# A nanobody against a SunI-like PH domain

Our starting design was a 121-residue nanobody, lying with its framework and binding loops against the sublancin immunity protein SunI-like PH domain-containing protein of Sutcliffiella horikoshii. Every structure and binding effect described here was inferred by computation, and none was observed in an experiment.

Target: MIGMEVKVTIKGENLIIKWQFSTISVPLSTILSVENDPTYSGTDKHALRIGFPSGHSDRVVIRTKSDTYLIFTSNGGLTDKIRSYISL

Starting nanobody: QVQLQESGGGLVQPGGSLRLSCAASGRGVGTANMSWFRQAPGKEREFVAVAIWRGGSAFYADSVQGRFTVSRDDAKNTVYLQMNSLKPEDTAVYYCAIYMRDSSGNYRFYWGQGTQVTVSA

Computed backbone of the complex, before any changes:
């Protein structure tokens, strides 16, 4: 199994989450919390899952007004990077 | 009243360097992360770098990683962007920004006026 790391940036006022050929755009104003929760599965809440869970120890949970996003990553700093965009 | 003022833009040859500055004033700016964005003609404004309040940490867009360095002078509420190894694709208006709550509690960006950087032979 070969996976690429999830990457994030900002375009306009949106968080951009890229993985492989997929791009997800999340309005910054809708984000309620960003946490690193390695125990979060997301199955019961129908979280939108991004990345491969195998081989990655970190789970970045982004909760918004309408959706929850679960990012699987080996980048332990990804939570802090996303939080830096919104001064949390 | 948050105000941001950029300076230091100009014309430079490819491979050259520039240092941008942004002075911030207003309630709450001293504890806010300070960011740089840029906008090329016909493109959306895009993230460049963020300087984290406390600790000196920073994050960069992939396109500038290793070439740009952001730093801050907390005594002056000023953020700097040192731009090295400049390329024509770095040509843009560069904006200083803070994302924080307004008086109504809604998060929004506060922007400076922008400073033009042009990289051409």
């Amino acid at each position: 199994m070969i996976g690429m790391e999830v990457k994030v940036t900002i375009k306009g006022e949106n968080l951009i989450i890229k993985w492989q050929f997929s791009t997800i755009s999340v309005p910054l104003s809708t984000i309620l919390s960003v946490e690193n929760d390695p125990t979060y599965s997301g199955t019961d809440k129908h979280a939108l899952r991004i990345g491969f869970p195998s081989g990655h120890s970190d789970r970045v949970v982004i909760r918004t007004k309408s959706d929850t996003y679960l990012i699987f990553t080996s980048n332990g700093g990804l939570t802090d990077k996303i939080r830096s965009y919104i001064s949390l | 009243q948050v105000q941001l003022q950029e300076s230091g833009g100009g014309l430079v040859q490819p491979g050259g360097s520039l240092r941008l500055s942004c002075a911030a004033s207003g309630r709450g700016v001293g504890t806010a992360n300070m960011s740089w964005f840029r906008q090329a003609p016909g493109k959306e404004r895009e993230f460049v770098a963020v300087a984290i309040w406390r600790g000196g940490s920073a994050f960069y867009a992939d396109s500038v990683q290793g070439r740009f360095t952001v730093s801050r002078d907390d005594a002056k509420n000023t953020v700097y962007l040192q731009m090295n190894s400049l390329k024509p694709e770095d040509t843009a208006v560069y904006y200083c920004a803070i994302y924080m709550r307004d008086s109504s509690g809604n998060y929004r960006f506060y922007w400076g006026q922008g400073t033009q950087v042009t990289v051409s032979a």

Numbering ran sequentially along each chain, without an antibody scheme. The nanobody's framework met a target strand and the loop after it. Phe37 rested on target Ile10, and Phe47 on Ile10 and Tyr85. Arg45 and Phe47 paired their backbones with target Gly12 and Ile10, while Asp62 formed a salt bridge with target Lys7.

CDR2 covered a target helix, with Phe59 across Asp80, Lys81 and Ser84, and Ile52 against Ser84. In CDR1, Asn33 hydrogen-bonded to the backbone of that same serine. In CDR3, Tyr99 lay against target Leu28 and Ile86 and hydrogen-bonded to Ser29 and Ser87, while Phe109 covered target Glu13 and Leu28.

Each round placed mutations into the best design so far, the incumbent.

1. We began with phenylalanine 59 to glutamine and phenylalanine 109 to tyrosine. Against the incumbent, the pair likely lost on binding, by a wide margin. The model could not place the variant reliably. Glutamine removed the ring covering the target helix, and tyrosine added a hydroxyl near target Leu28. Either could have been costly.

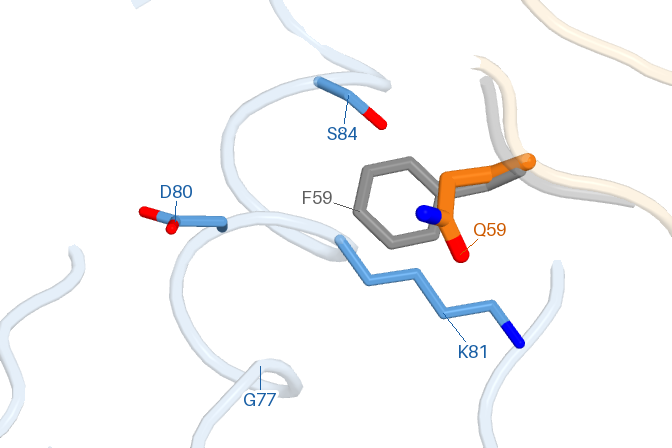
Phenylalanine 59 to glutamine on the earlier pose, with the old side chain gray, the new one orange, and target Gly77, Asp80, Lys81 and Ser84 blue. These views use one predicted model apiece and draw its polar contacts as dashes; the text counts only contacts that most of the models share.

2. Next came phenylalanine 59 to threonine and tyrosine 107 to tryptophan. Predicted binding trailed that of the incumbent, with no dependable pose. Threonine was probably too short to span the helix as the ring had. CDR3's Tyr107 had only grazed target Ile86, and the effect of enlarging it could not be separated out.

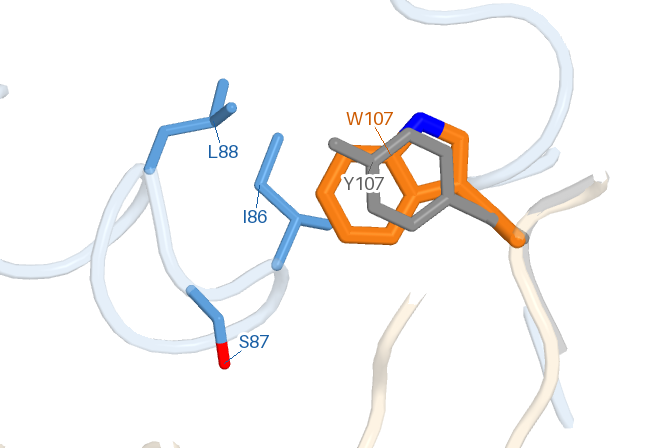
Tyrosine 107 to tryptophan on the earlier pose, near target Ile86, Ser87 and Leu88.

3. With tyrosine 99 to arginine and phenylalanine 109 to valine, the nanobody was predicted to perform far worse than the incumbent. Its position became uncertain. Both rings had shared target Leu28, and a charged chain and a small branched one presumably covered that greasy surface poorly.

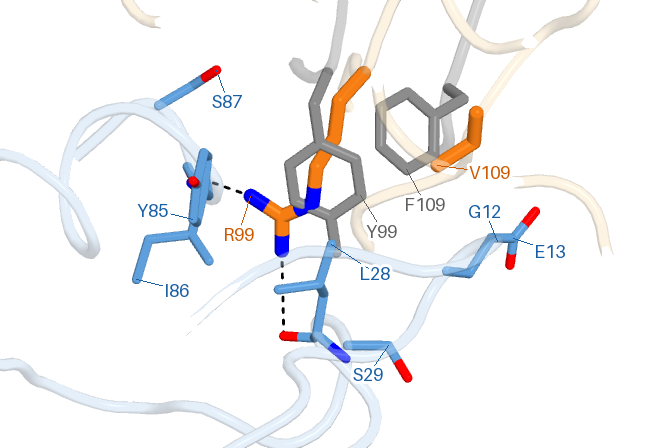
Tyrosine 99 to arginine and phenylalanine 109 to valine, with target Glu13, Leu28, Ser29 and Ile86.

4. Tyrosine 99 to phenylalanine and tyrosine 107 to methionine were flagged for a predicted affinity gain, and this variant became the incumbent. Phe99 kept the packing on target Leu28 and Ile86 without the tyrosine's hydrogen bonds, suggesting that the ring mattered more than the hydroxyl. Met107 brushed target Ser29 and Ile86, and framework Trp111 gained a hydrogen bond to target Glu13. Neither mutation could claim the credit alone.

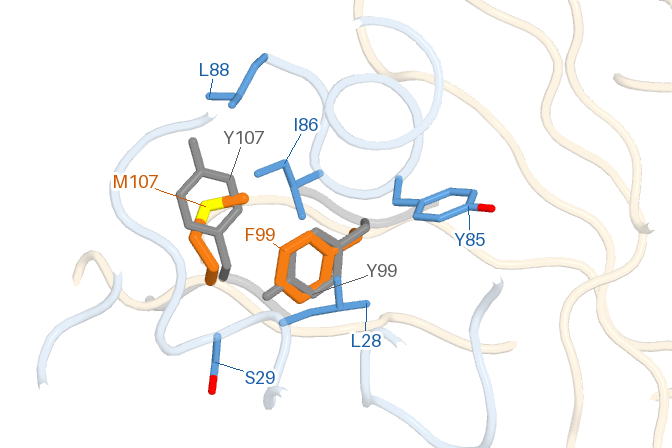
Tyrosine 99 to phenylalanine and tyrosine 107 to methionine, beside target Leu28, Ser29 and Ile86.

5. Then came phenylalanine 99 to histidine and phenylalanine 109 to histidine. In terms of predicted binding, this was a long step backward from the incumbent, and no trustworthy complex emerged. Histidine kept a flat ring at both sites, but a smaller, more polar one, probably a poor partner for target Leu28 and Ile86.

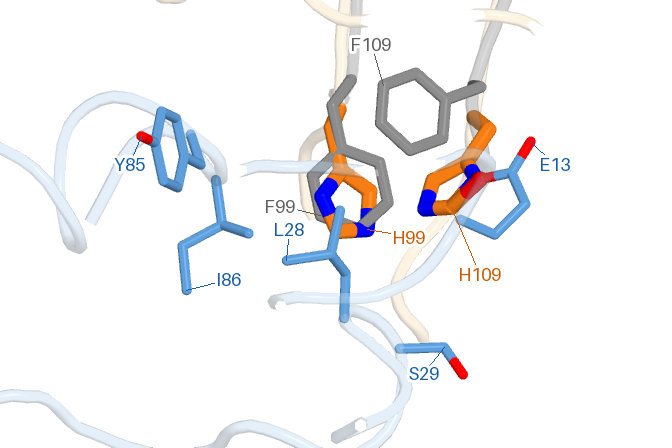
Histidines replacing phenylalanines 99 and 109, near target Glu13, Leu28 and Ile86.

6. When alanine 32 to lysine and methionine 100 to glutamine were introduced, predicted binding improved, and both were carried forward. Neither original residue had steadily touched the target. Lys32 in CDR1 now just reached target Ser87, Gln100 in CDR3 made no lasting contact, and the nanobody's Trp111 lost its hydrogen bond. These contacts did not explain the gain.

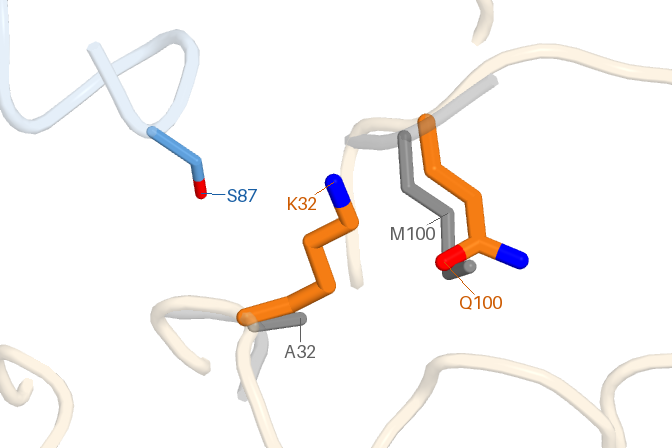
Alanine 32 to lysine and methionine 100 to glutamine, with target Ser87.

7. Against the incumbent, asparagine 33 to arginine with phenylalanine 99 to tryptophan likely lost heavily on binding. No reliable pose was found. Asn33 had hydrogen-bonded to target Ser84 and Ser87, and Phe99 had sat against Leu28 and Ile86. Both replacements were larger, so crowding was a plausible cause.

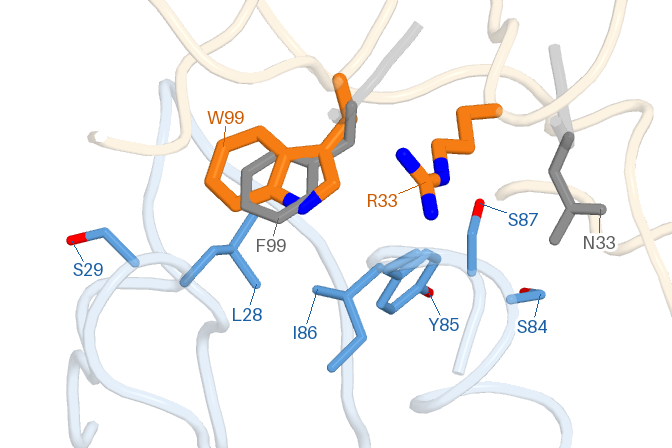
Asparagine 33 to arginine and phenylalanine 99 to tryptophan, among target Leu28, Ser84, Ile86 and Ser87.

8. We tried lysine 32 to leucine with phenylalanine 99 to leucine. Modelled binding fell far behind the incumbent's, and the placement was unresolved. Lys32 had only skimmed target Ser87, whereas Phe99 had been well packed. Leucine at 99 remained hydrophobic, hinting that shape also mattered, although position 32 could have contributed.

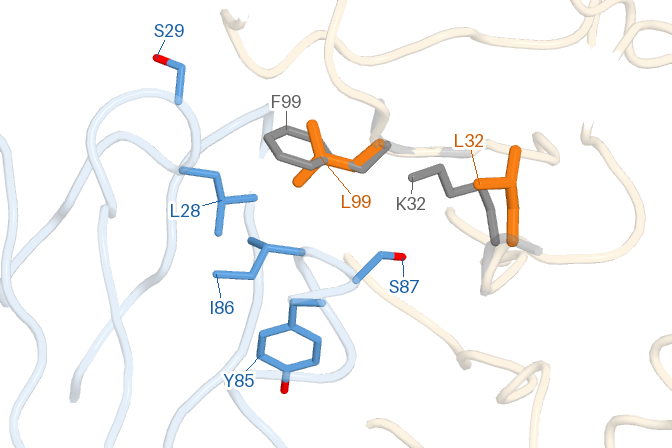
Leucines replacing lysine 32 and phenylalanine 99, near target Leu28, Ile86 and Ser87.

9. With asparagine 106 to valine and arginine 108 to tryptophan, both in CDR3, the nanobody was predicted to perform better than the incumbent, and replaced it. Neither new side chain held a steady contact, though Arg108 had grazed target Glu13. Elsewhere, Lys32 settled against target Ser87, Phe99 paired backbones with that serine, and Arg101 hydrogen-bonded to the backbone of target Ile31. Asn33 stopped packing on Ser87, and Phe99 on Ile86. The benefit may have come indirectly, through the shape of the loop.

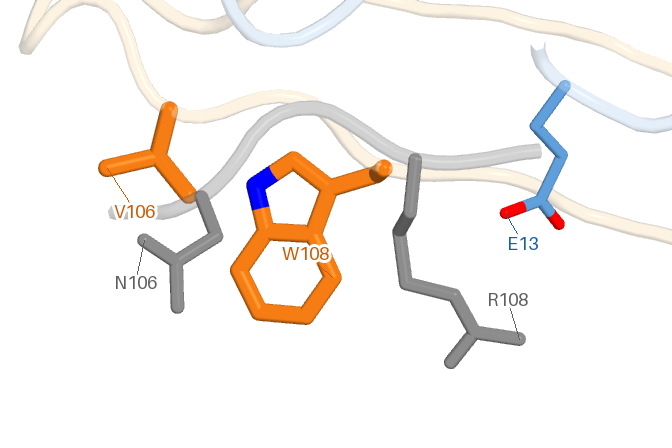
Asparagine 106 to valine and arginine 108 to tryptophan, with target Glu13.

10. Glutamine 100 to serine and methionine 107 to glycine were flagged for a predicted affinity loss. By now Met107 lay across target Leu28, Ser29 and Ile86, whereas glycine merely brushed Ser29. Ser100 lost the glutamine's light touch on target Ser87. The nanobody's Lys32, Phe99 and Arg101 also gave up contacts with Ser87, though Asn33 and Phe99 recovered their earlier packing. Removing the methionine may have both exposed the patch and loosened the loop.

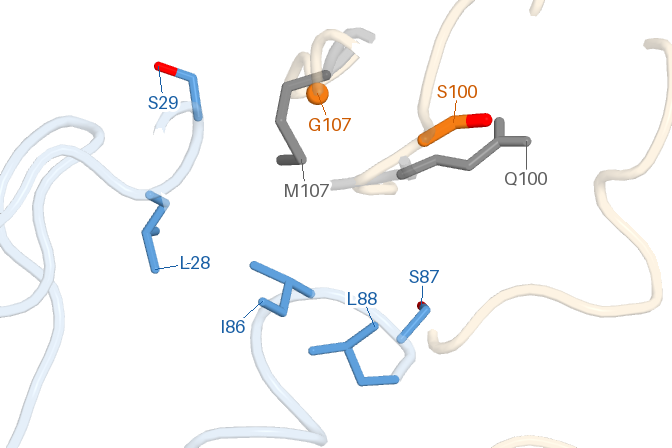
Glutamine 100 to serine and methionine 107 to glycine, near target Leu28, Ser29, Ile86 and Ser87.

11. In terms of predicted binding, phenylalanine 99 to asparagine with glutamine 100 to methionine was a large step backward from the incumbent. Asn99 hydrogen-bonded to target Tyr85 and Ser87 but left Leu28, and Met100 held no contact. The nanobody's Arg101 gained a bond to target Ser29, while it, Lys32 and Asn33 each lost a contact with Ser87. The new polar bonds apparently could not make up for what was lost.

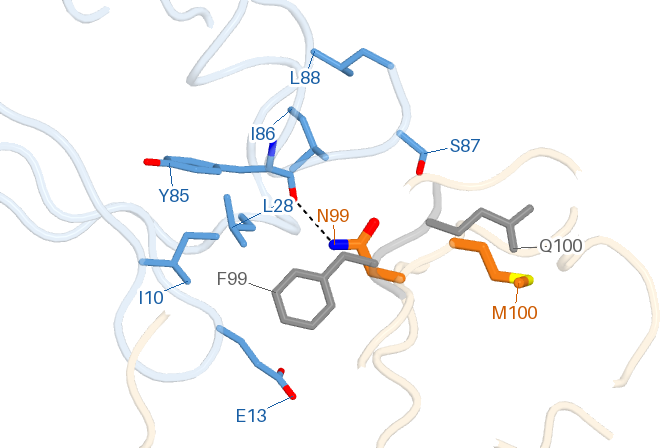
Phenylalanine 99 to asparagine and glutamine 100 to methionine, with target Leu28, Tyr85 and Ser87.

12. When phenylalanine 99 to tyrosine and phenylalanine 109 to glutamate were introduced, predicted binding weakened sharply, leaving no credible pose. Phe109 had covered target Glu13, Leu28 and Ser29. Glutamate there would remove that cover and bring a negative charge beside another. Tyrosine at 99 had been compatible with the starting pose, making position 109 the stronger suspect.

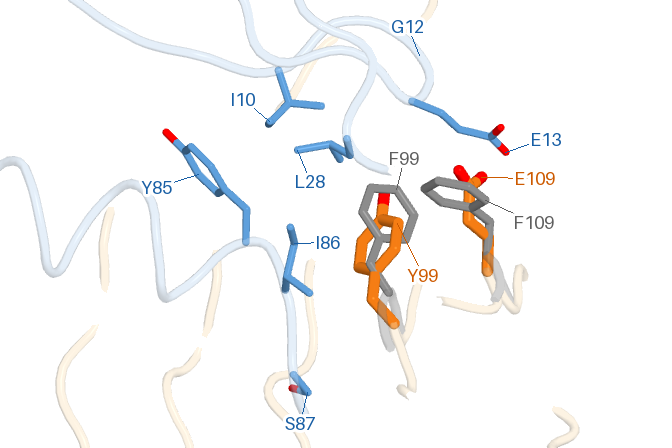
Phenylalanine 99 to tyrosine and phenylalanine 109 to glutamate on the earlier pose, near target Glu13 and Leu28.

13. Against the incumbent, phenylalanine 99 to tyrosine with phenylalanine 109 to tyrosine likely lost badly on binding. The model again could not seat the nanobody, although only hydroxyls had been added. The surface around target Leu28 may have offered too little room, or too few polar partners, for both.

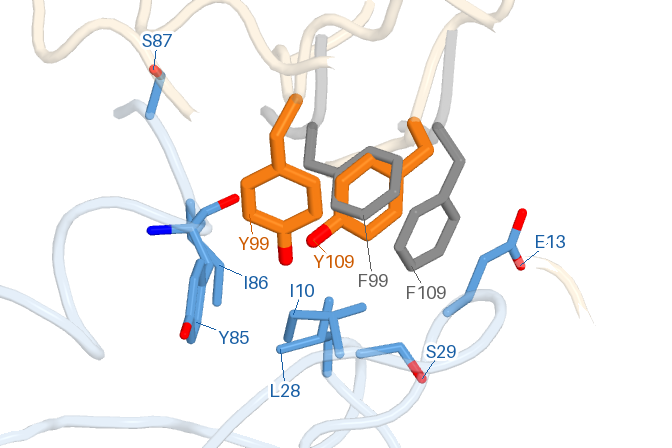
Tyrosines replacing phenylalanines 99 and 109 on the earlier pose, around target Glu13, Leu28 and Ser29.

14. Next were phenylalanine 59 to leucine and phenylalanine 109 to histidine. Computed binding trailed the incumbent's by a long way, with no settled pose. One mutation removed the flat face over target Asp80, Lys81 and Ser84, and the other put a polar ring by Leu28. Both packing sites were probably weakened.

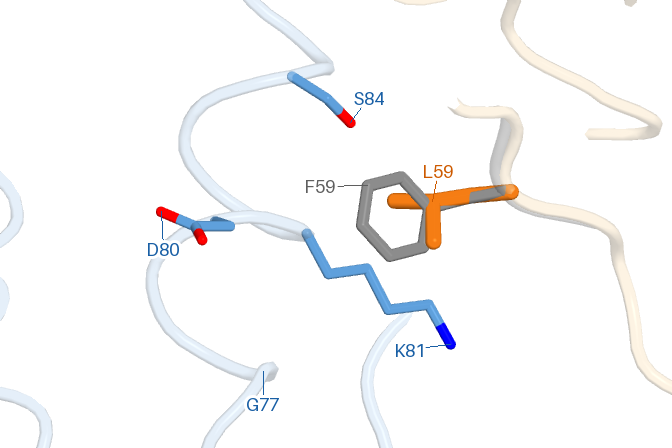
Phenylalanine 59 to leucine on the earlier pose, over target Asp80, Lys81 and Ser84.

15. With isoleucine 52 to asparagine and phenylalanine 99 to methionine, the nanobody was predicted to perform far worse than the incumbent. Its orientation was uncertain. Ile52 had pressed on target Ser84 and Phe99 on Leu28, and a polar amide and a flexible chain may not have reproduced those fits.

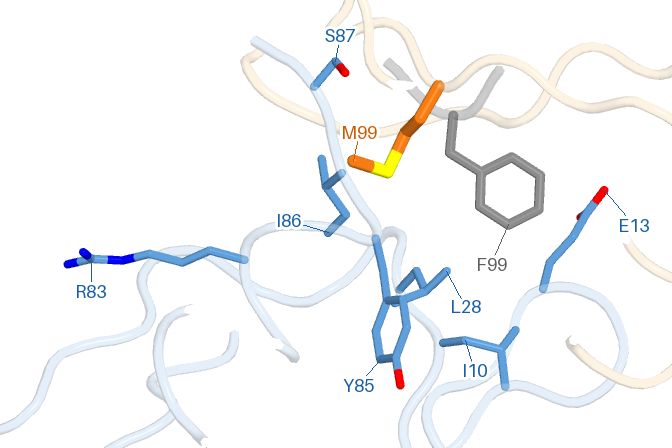
Phenylalanine 99 to methionine on the earlier pose, near target Leu28, Tyr85 and Ile86.

16. Asparagine 33 to lysine and phenylalanine 109 to histidine were flagged for a large predicted affinity loss. No convincing complex formed. Lysine's long chain seemed ill suited to the short reach from Asn33 to the backbone of target Ser84. Histidine at 109 had already featured in other losses, however, so the lysine's share was unclear.

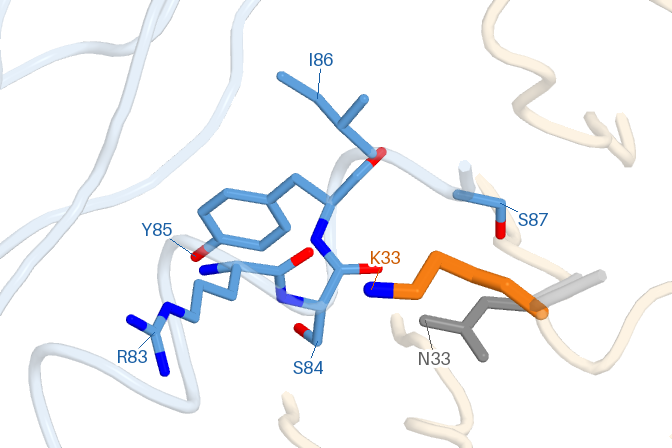
Asparagine 33 to lysine on the earlier pose, beside target Ser84 and Ser87.

17. In terms of predicted binding, lysine 32 to arginine with phenylalanine 99 to tyrosine was a major step backward from the incumbent. Both were conservative, yet the pose became unreliable. Lys32 had lain on target Ser87 and hydrogen-bonded to the backbone of Leu88. Arginine's broader tip, or the restored hydroxyl at 99, may have disturbed the fit.

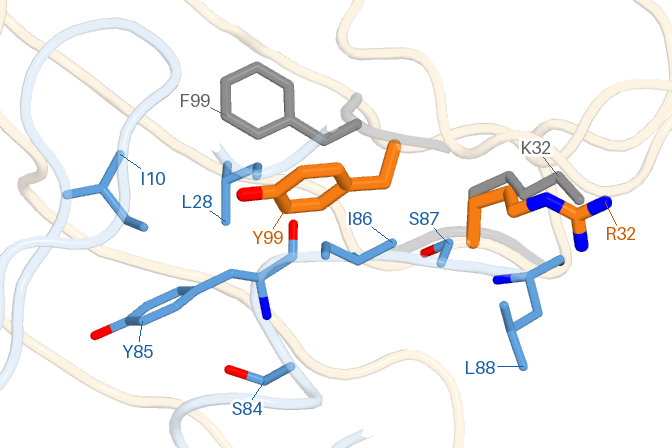
Lysine 32 to arginine and phenylalanine 99 to tyrosine on the earlier pose, with target Leu28, Ser87 and Leu88.

18. When isoleucine 52 to alanine and glutamine 100 to methionine were introduced, predicted binding weakened greatly. Ala52 no longer reached target Ser84, Met100 lost the light contact with Ser87, and the nanobody's Met107 came away from target Leu28. Isoleucine's bulk probably helped, although the accompanying mutation prevented a clean test.

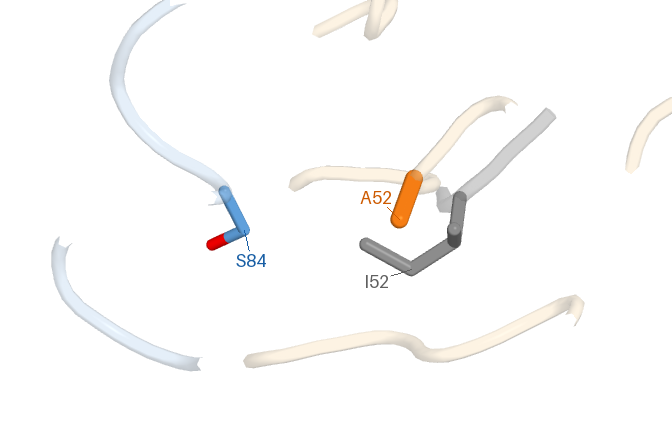
Isoleucine 52 to alanine, opposite target Ser84.

19. Against the incumbent, isoleucine 52 to valine with phenylalanine 109 to isoleucine likely lost on binding by a large margin. Val52 only skimmed target Ser84, and Ile109 kept Glu13 but lost Leu28 and Ser29. The nanobody's Phe99 regained target Ile86, but it, Lys32 and Arg101 lost contacts with Ser87. Smaller hydrophobic side chains apparently fell short of the surfaces they needed to cover.

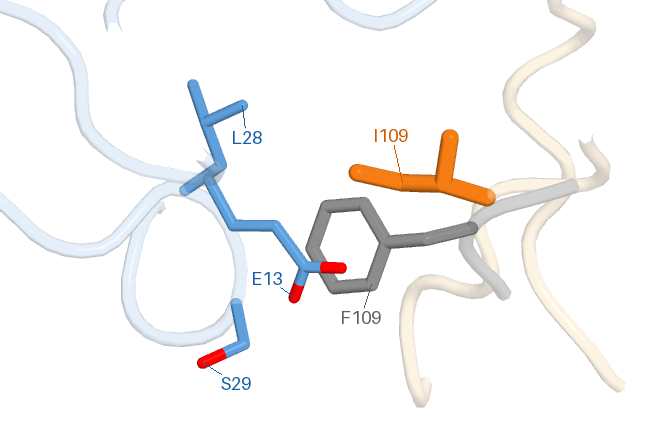
Phenylalanine 109 to isoleucine, with target Glu13, Leu28 and Ser29.

The best design overall came from round 9. It carried Lys32, Phe99, Gln100, Val106, Met107 and Trp108, had a confidently modelled interface, and was predicted to bind far better than the start.

Final nanobody: QVQLQESGGGLVQPGGSLRLSCAASGRGVGTKNMSWFRQAPGKEREFVAVAIWRGGSAFYADSVQGRFTVSRDDAKNTVYLQMNSLKPEDTAVYYCAIFQRDSSGVMWFYWGQGTQVTVSA

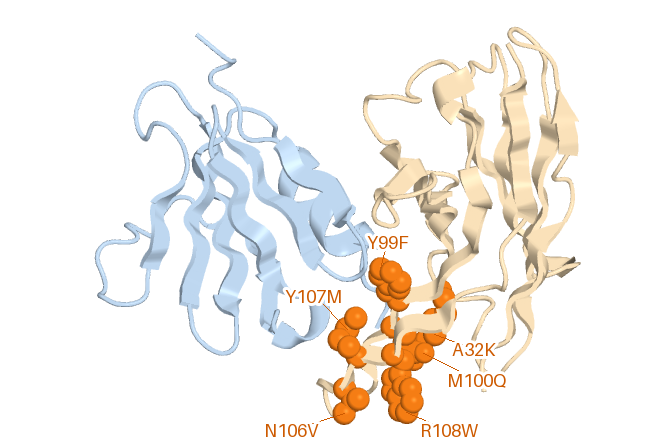
The whole final complex, with the target pale blue, the nanobody pale orange, and side chains that differ from the start as orange spheres.

So what did this target want? Because mutations came in pairs, the preferences at single positions remained inferences. The predictions favored hydrophobic cover around target Leu28, from phenylalanines at 99 and 109 and methionine at 107. On the target helix, they favored a broad ring at 59 and isoleucine's bulk at 52.

Along the target's tail, they favored compact Asn33, Lys32 reaching the Leu88 backbone, and Arg101 bonding to the backbones of Ser87 and nearby Ile31. The framework contacts of Phe37, Arg45, Phe47 and Asp62 persisted untested, joined in the final model by Trp111 bonding to target Glu13.

The predictions argued against shrinking the packing residues, adding charge or polarity at 99 and 109, or lengthening residue 33. Gains came with keeping the rings at 59, 99 and 109 and adjusting the loop positions around them.